Reading a nanobody interface with the XRCC1 BRCT domain

The starting design is a 126-residue nanobody set against a BRCT domain of the rat DNA repair protein XRCC1. The structures are models, so every effect on binding described here is a prediction.

Target: ELPDFFQGKHFFLYGEFPGDERRKLIRYVTAFNGELEDYMSDRVQFVITAQEWDPNFEEALMENPSLAFVRPRWIYSCNEKQKLLPHQLYGV

Starting nanobody: QVQLVESGGGLVQAGGSLRLSCAASGNISSIYRAGWYRQTPGSQRELVATIRDISNSDAGNTNYVDSVKGRFTISGDNAKNTVYLQMSSLKPEDTAVYYCNLQDPFSPRGKPRDYWGQGTQVTVSS

Backbone model:
């Protein structure tokens, strides 16, 4: 039985990811009961990206200041520790 | 500021082939969905082809209007933010202005953002 520490959390995977990281992120988010969004719906709370800060992020923050832009390492670390870690330590 | 640049149109004889390209420039994050539409004067814009996953042209990811099935193929290149329409066995009734549509999944307004090209003329002579 896996932990469900992403339950109620909605994720959007932004941009390109090296190698098979996109597949791993999908697997981990889903495994811990997170929801992946196919587009930037108004339910998205976490934007996961391996890319540099993008002008599109500033526009999105103006509309929704509570959005969090977070590195994939947050997801990997949550998986390694089997618990929800503070995303603020992994910000873009 | 995103601009779509269509190319590949022109004059071709019936039975011929053309390949249309639609490249996005500016701050598009990726392509969620894309399509090609066409319009003749005095008519509404008509769907020609759509694709949901531009790196995968399989039948489950593409749709075509009946009049072009088997003759036209929509495809894409994620690395170039570009969508293509390969047009074969062209007929005079395919003569139209062709427009591309690209949807960016990353939008601040809770829905995909639509972009439209300015159109490229395709003329098929008999």
């Amino acid at each position: 039985e896996l932990p469900d520490f992403f339950q109620g959390k909605h994720f959007f995977l932004y941009g390109e990811f090296p190698g098979d990281e996109r597949r791993k992120l999908i697997r981990y988010v889903t495994a811990f009961n997170g929801e992946l969004e196919d587009y930037m719906s108004d339910r998205v709370q976490f934007v996961i990206t391996a890319q540099e800060w993008d002008p599109n992020f500033e526009e999105a923050l103006m509309e929704n200041p509570s959005l969090a832009f977070v590195r994939p390492r947050w997801i990997y670390s949550c998986n390694e520790k089997q618990k929800l870690l503070p995303h603020q330590l992994y910000g873009v | 500021q995103v601009q779509l640049v269509e190319s590949g149109g022109g004059l071709v004889q019936a039975g011929g082939s053309l390949r249309l390209s639609c490249a996005a420039s500016g701050n598009i994050s990726s392509i969620y969905r894309a399509g090609w539409y066409r319009q003749t004067p005095g008519s509404q814009r008509e769907l020609v082809a759509t694709i949901r996953d531009i790196s995968n042209s399989d039948a489950g990811n593409t749709n075509y209007v009946d009049s072009v099935k088997g003759r036209f193929t929509i495809s894409g290149d994620n690395a170039k933010n570009t969508v293509y329409l390969q047009m074969s066995s062209l007929k005079p009734e395919d003569t139209a202005v062709y427009y591309c549509n690209l949807q960016d999944p990353f939008s601040p307004r809770g829905k995909p953002r639509d972009y439209w090209g300015q159109g490229t003329q395709v003329t098929v002579s008999s």

Numbering runs sequentially along each chain, without an antibody scheme. CDR3 provides most of the interface. Its Phe106 sits among the target's Phe12, Tyr14, Met40, Val47, Asn56, Phe57, Ala60 and Phe69, a largely hydrophobic pocket. Nearby, the nanobody's Pro105 and Pro112 lie against target Tyr39, and its Arg113 forms a salt bridge with target Glu59. From CDR1, Ser29 rests on target Tyr14, and Tyr32 on target Asp38 and Tyr39. Each design modifies the best so far, called the baseline, and substitutions always refer to the nanobody.

The first design is Ile31Val/Pro105Leu. Ile31 has no steady contact, while Pro105 touches target Phe12 and Tyr39 and shares a backbone hydrogen bond with target Met40. Computed binding goes up sharply, and this becomes the baseline. Val31 now packs against target Phe12 and Tyr14, and Leu105 keeps the Tyr39 and Met40 contacts. The nanobody's Ser30 gains hydrogen bonds to target Tyr14 and Gln51, though Arg113 loses its salt bridge. CDR1 seems better seated, but neither substitution can be credited alone.

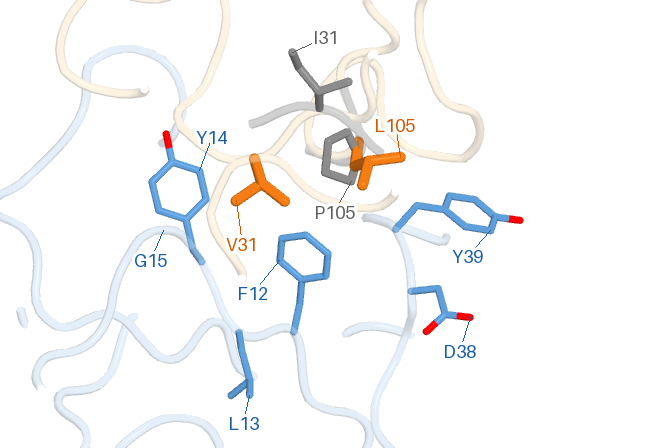
Ile31Val/Pro105Leu near target Phe12, Tyr14 and Tyr39, with old side chains gray, new ones orange and target residues blue. In every panel, a dashed line is a polar contact in that particular model; only those that persist from model to model count as bonds in the text.

Ser29Val/Asn56Asp changes a serine resting on target Tyr14 and a CDR2 asparagine resting on target Arg22. The design ranks lower and is dropped. The pose shifts, neither new residue holds a contact, and the nanobody's Ser30 leaves target Tyr14. An acid placed near an arginine does not guarantee a salt bridge.

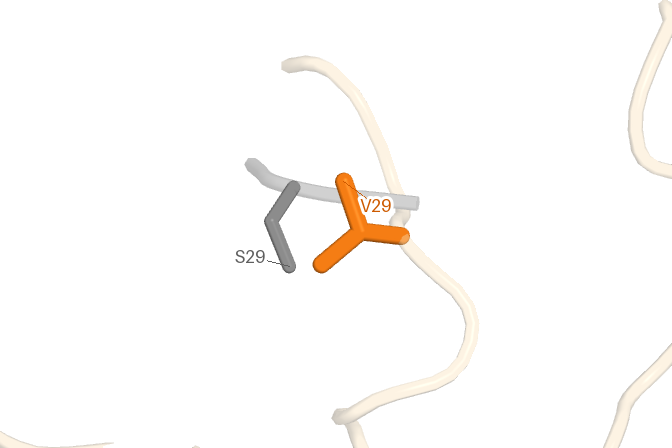
Ser29Val, with the old nanobody laid onto the new pose and no target residue close enough to draw.

Phe106Leu replaces the ring in the target's hydrophobic pocket. It scores far below the baseline, with no reliable placement on the target. Leucine is hydrophobic too, so the pocket probably needs the size and flat face of an aromatic ring.

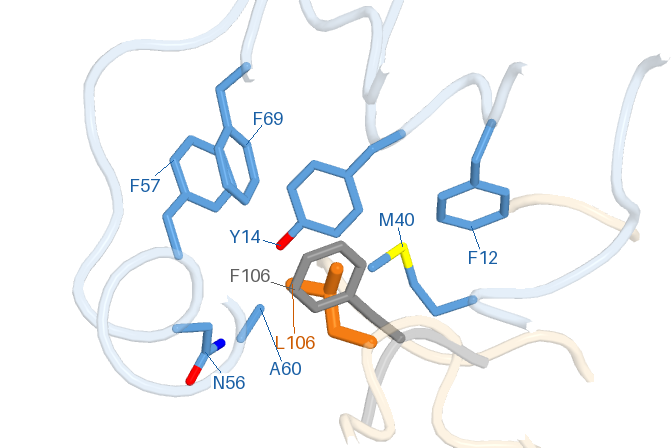
Phe106Leu among target Phe12, Tyr14, Met40, Phe57 and Phe69.

Leu105Gly removes the side chain lying on target Tyr39, at the position that bonds to the target's Met40 backbone. Computed binding goes down steeply, and the pose becomes uncertain. Glycine could still make that bond, so lost packing or added loop flexibility is the likelier cause.

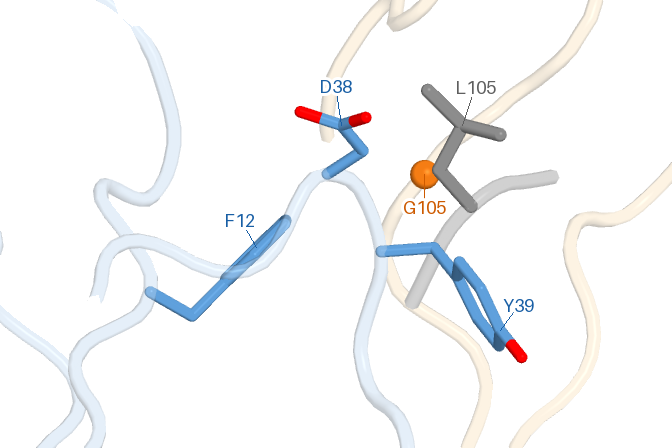
Leu105Gly beside target Phe12, Asp38 and Tyr39.

Next comes Ile28Val/Asp58Tyr/Gly110Glu/Pro112Ser. Ile28 grazes target Asn56, Asp58 pairs with target Arg23, Gly110 bonds to the target's Met40 backbone, and Pro112 lies on target Tyr39. The result is far inferior by the score, and no dependable pose emerges. Glu110 might be repelled by target Asp42, but any of the substitutions could be responsible.

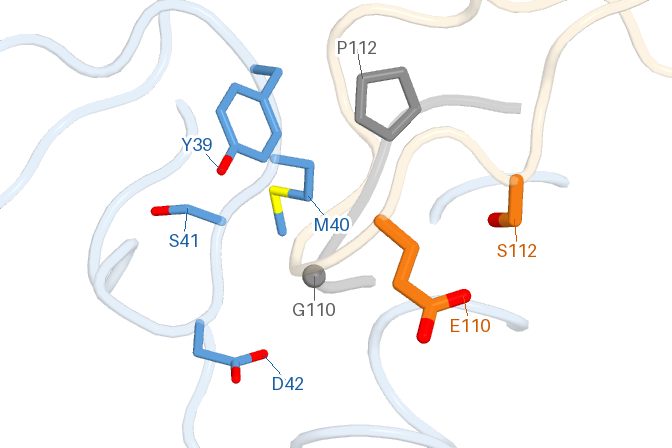
Gly110Glu/Pro112Ser, laid onto the earlier pose, near target Tyr39, Met40, Ser41 and Asp42.

Ile28Ser/Ser107Gln alters residues that only brush target Asn56 and Glu59, respectively. It ranks worse. Ser28 makes a backbone hydrogen bond to target Asn56 and Gln107 lightly touches target Met40 and Glu59, but the nanobody's Ser29 loses target Tyr14 and its Ser30 loses target Gln51. Loosening CDR1 apparently outweighs the gains.

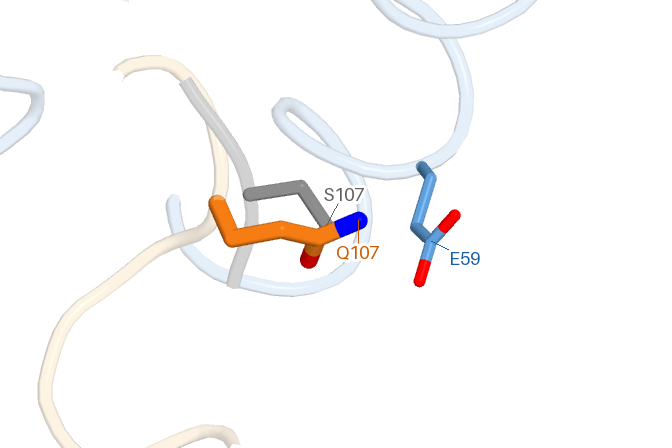
Ser107Gln beside target Glu59.

Ser30Asn/Leu105Ala changes the serine bonded to target Tyr14 and Gln51 and the leucine on target Tyr39. This design scores far below the baseline and has no trustworthy pose. Alanine, like glycine, may be too small at 105, although its effect is not isolated.

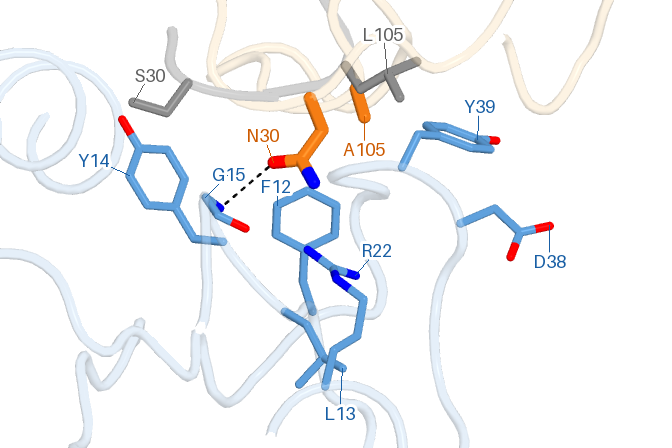
Ser30Asn/Leu105Ala near target Phe12, Tyr14, Gly15 and Tyr39.

Asn56Glu/Phe106Leu replaces the asparagine on target Arg22 along with the pocket phenylalanine. Computed binding goes down heavily, again without a settled pose. Phe106Leu did this alone, so little is learned about the glutamate.

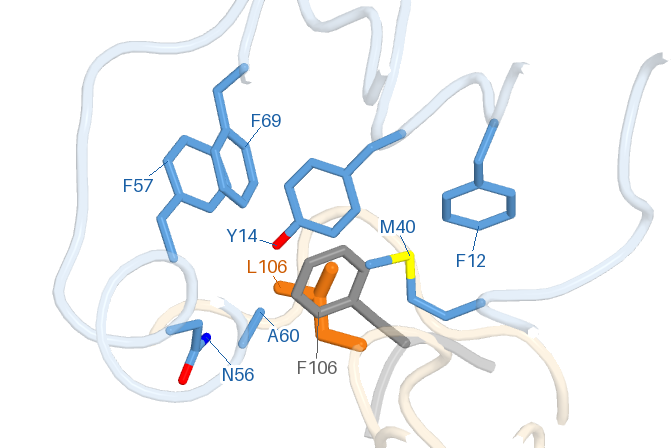
Phe106Leu with target Phe12, Tyr14, Met40 and Phe57 around it.

Ile28Met/Lys111Arg involves residues in faint contact with target Asn56 and Tyr39, respectively. It ranks far lower, and its position on the target is uncertain. Such light contacts do not explain the loss.

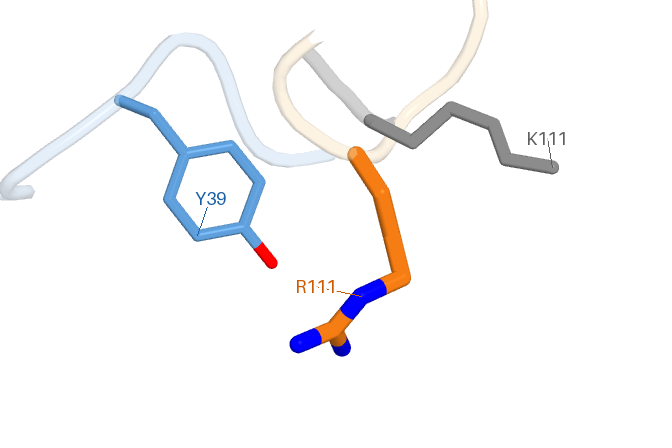
Lys111Arg beside target Tyr39.

Gly110Tyr puts a ring on the glycine that bonds to the target's Met40 backbone. The design is superior by the score and becomes the baseline. Tyr110 gives up that bond but packs against target Ser41 and Asp42, while the nanobody's Asp53 gains a salt bridge to target Arg22. Tyrosine probably suits this polar edge because it covers surface while offering a hydroxyl group.

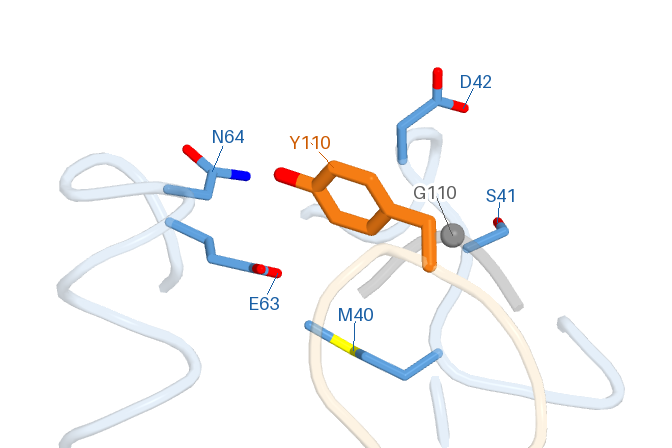
Gly110Tyr near target Met40, Ser41, Asp42 and Glu63.

Ser30Asn/Ser55Ala changes the serine bonded to target Tyr14 and Gln51, and a CDR2 serine that touches target Glu16 and bonds to target Gly15 and Arg22. It ranks much worse. Asn30 touches only target Gly15, and Ala55 hardly reaches target Glu16. The nanobody's Arg33 and Arg52 pair with target Asp38, but Arg52 also approaches the like-charged target Arg22. Lost hydrogen bonds and this repulsion may both contribute.

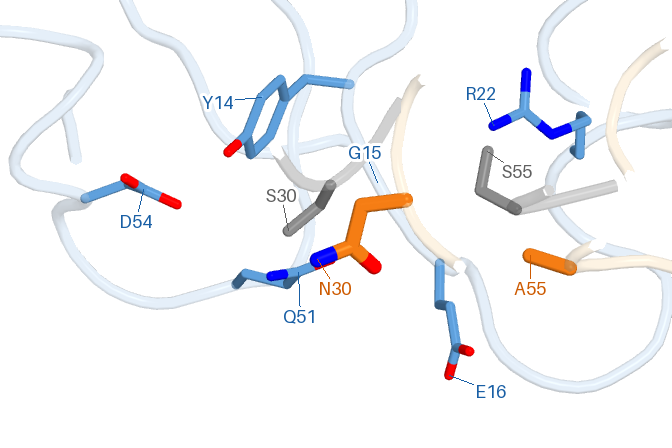
Ser30Asn/Ser55Ala near target Tyr14, Gly15, Glu16, Arg22 and Gln51.

Asp58Gln/Leu105Glu changes an aspartate that now has no steady partner and the leucine on target Tyr39. Computed binding goes far down, leaving no convincing pose. A carboxylate at 105 would plausibly sit badly between aromatic rings and target Asp38, though it is not tested alone.

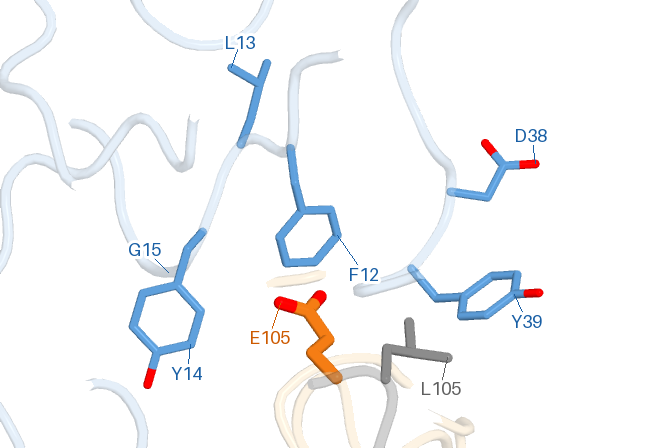
Leu105Glu beside target Phe12, Asp38 and Tyr39.

Ser30Thr/Pro112Gly alters the serine held by target Tyr14 and Gln51 and the proline on target Tyr39. It is greatly inferior by the score and cannot be placed reliably. Threonine's branch might crowd CDR1, or glycine might slacken CDR3.

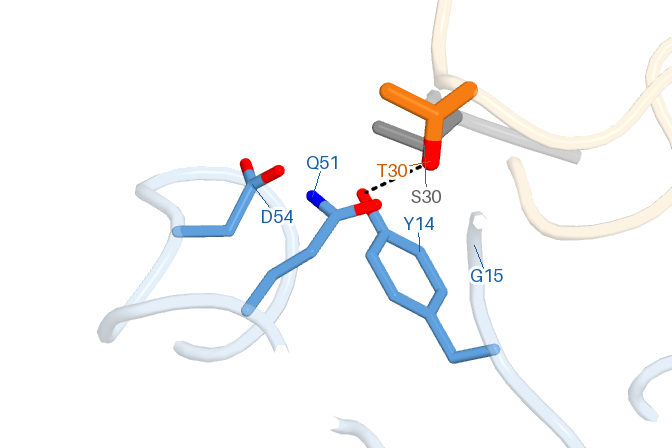
Ser30Thr near target Tyr14, Gly15 and Gln51.

Pro108Ala/Tyr110Gly trims a proline skimming target Glu59 and Glu63 and the tyrosine on target Ser41 and Asp42. The design scores well below the baseline, a large drop. Ala108 has no steady contact, and Gly110 makes only a backbone bond to target Tyr39. Undoing the tyrosine's gain probably explains part of this, and losing proline's stiffness may add to it.

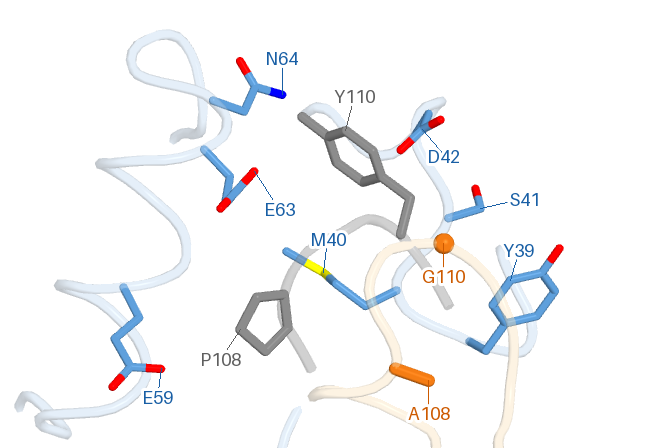
Pro108Ala/Tyr110Gly near target Tyr39, Ser41, Asp42, Glu59 and Glu63.

Ser55Ala, now alone, changes the serine bonded to target Gly15 and Arg22. It ranks lower. Alanine still packs against target Gly15 and Glu16 but makes neither hydrogen bond, suggesting that the hydroxyl helps in this baseline.

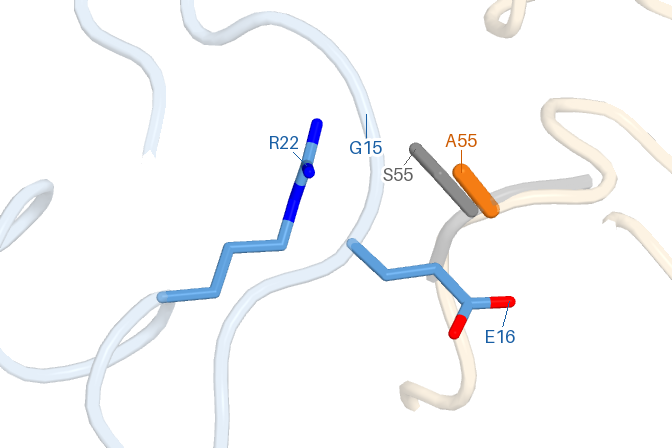
Ser55Ala beside target Gly15, Glu16 and Arg22.

Arg52Pro replaces a CDR2 residue with no steady target contact. Computed binding is essentially unchanged, and the baseline stays. Proline makes no contact either, and the loss of the salt bridge from nanobody Asp53 to target Arg22 has little apparent cost.

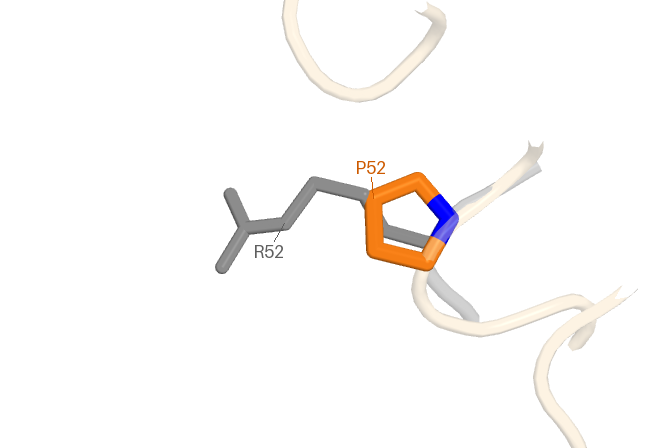
Arg52Pro, with no target residue close enough to draw.

Ser30Asn/Tyr32Leu/Arg52Pro/Ser55Ala changes both hydrogen-bonding serines again, plus two residues without steady contacts. It scores above the baseline and replaces it. Asn30 keeps the bonds to target Tyr14 and Gln51 and adds packing on target Gly15. Ala55 rests on target Glu16, while Leu32 and Pro52 have no steady partners. The nanobody's Asn56 now bonds to the backbone of target Gly15 and Phe17, and its Ile28 to target Asn56. Since Ser30Asn/Ser55Ala fared badly by itself, Leu32, Pro52 or both presumably let the loops settle differently, perhaps partly by removing the arginine repulsion.

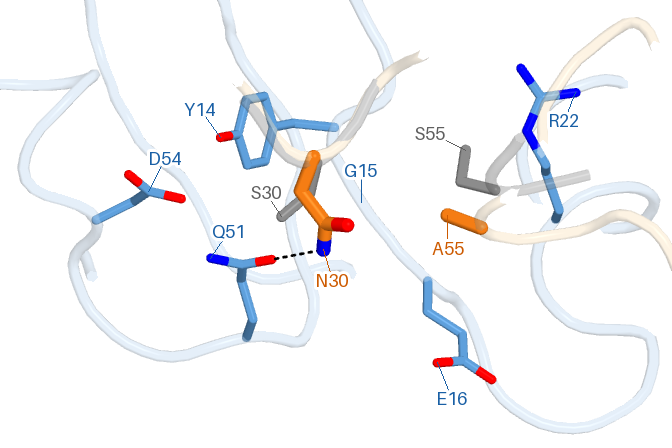
Ser30Asn/Ser55Ala with target Tyr14, Gly15, Glu16, Arg22 and Gln51.

Gln103Leu changes a CDR3 residue with no steady target contact. The design ranks far worse. Leucine makes no contact either, yet the nanobody's Ile28 loses its bond to target Asn56, and its Asn30 loses target Gly15 and Gln51. Glutamine may support CDR1 from within the nanobody.

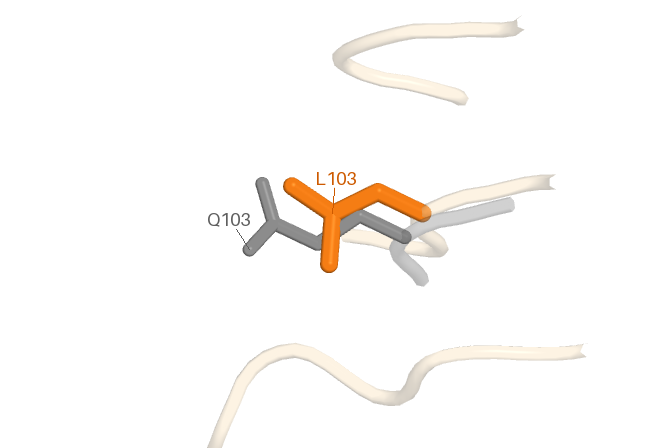
Gln103Leu, with no target residue near enough to show.

Arg33Asp reverses the charge of a CDR1 residue that has no steady partner on the target. It scores level with the baseline and is not kept. Aspartate also makes no steady contact, which probably explains the tolerance.

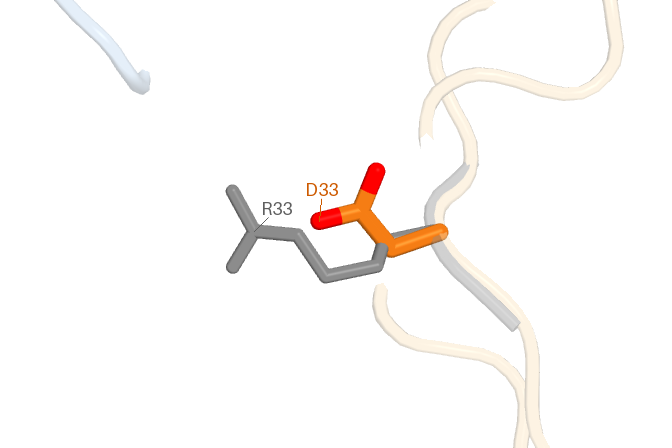
Arg33Asp, with no target residue within drawing range.

The best design overall carries Ser30Asn/Ile31Val/Tyr32Leu/Arg52Pro/Ser55Ala/Pro105Leu/Gly110Tyr. It ranks far higher than the start, and its interface is modelled with confidence.

Final nanobody: QVQLVESGGGLVQAGGSLRLSCAASGNISNVLRAGWYRQTPGSQRELVATIPDIANSDAGNTNYVDSVKGRFTISGDNAKNTVYLQMSSLKPEDTAVYYCNLQDLFSPRYKPRDYWGQGTQVTVSS

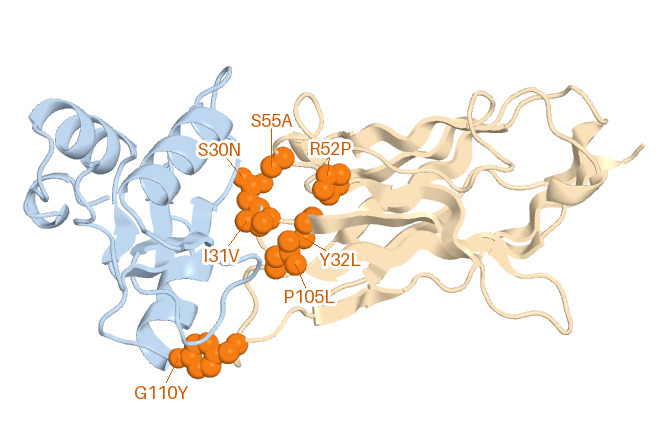
The final complex, with the target pale blue, the nanobody pale orange and side chains that differ from the start as orange spheres.

The predictions favor a binder built around an aromatic ring at 106, filling the pocket lined by target Phe12, Tyr14, Met40 and Phe57. Beside it, they favor a substantial nonpolar residue at 105, packed on target Tyr39 with its backbone bonded to Met40, and tyrosine at 110 over target Ser41 and Asp42. The leading designs all retain prolines at 108 and 112 and glutamine at 103.

In CDR1, the favored arrangement has Ser29 and Val31 against target Tyr14, with a small polar residue at 30 bonding to target Tyr14 and Gln51. In CDR2, a neutral asparagine at 56 suits the target's Gly15 to Phe17 loop and Arg22. Asn30 and Ala55 are favored only in the design that also has Leu32 and Pro52. The predictions argue against leucine at 106 or 103, tiny or acidic residues at 105, and changes that pull CDR1 away from target Tyr14 and Gln51.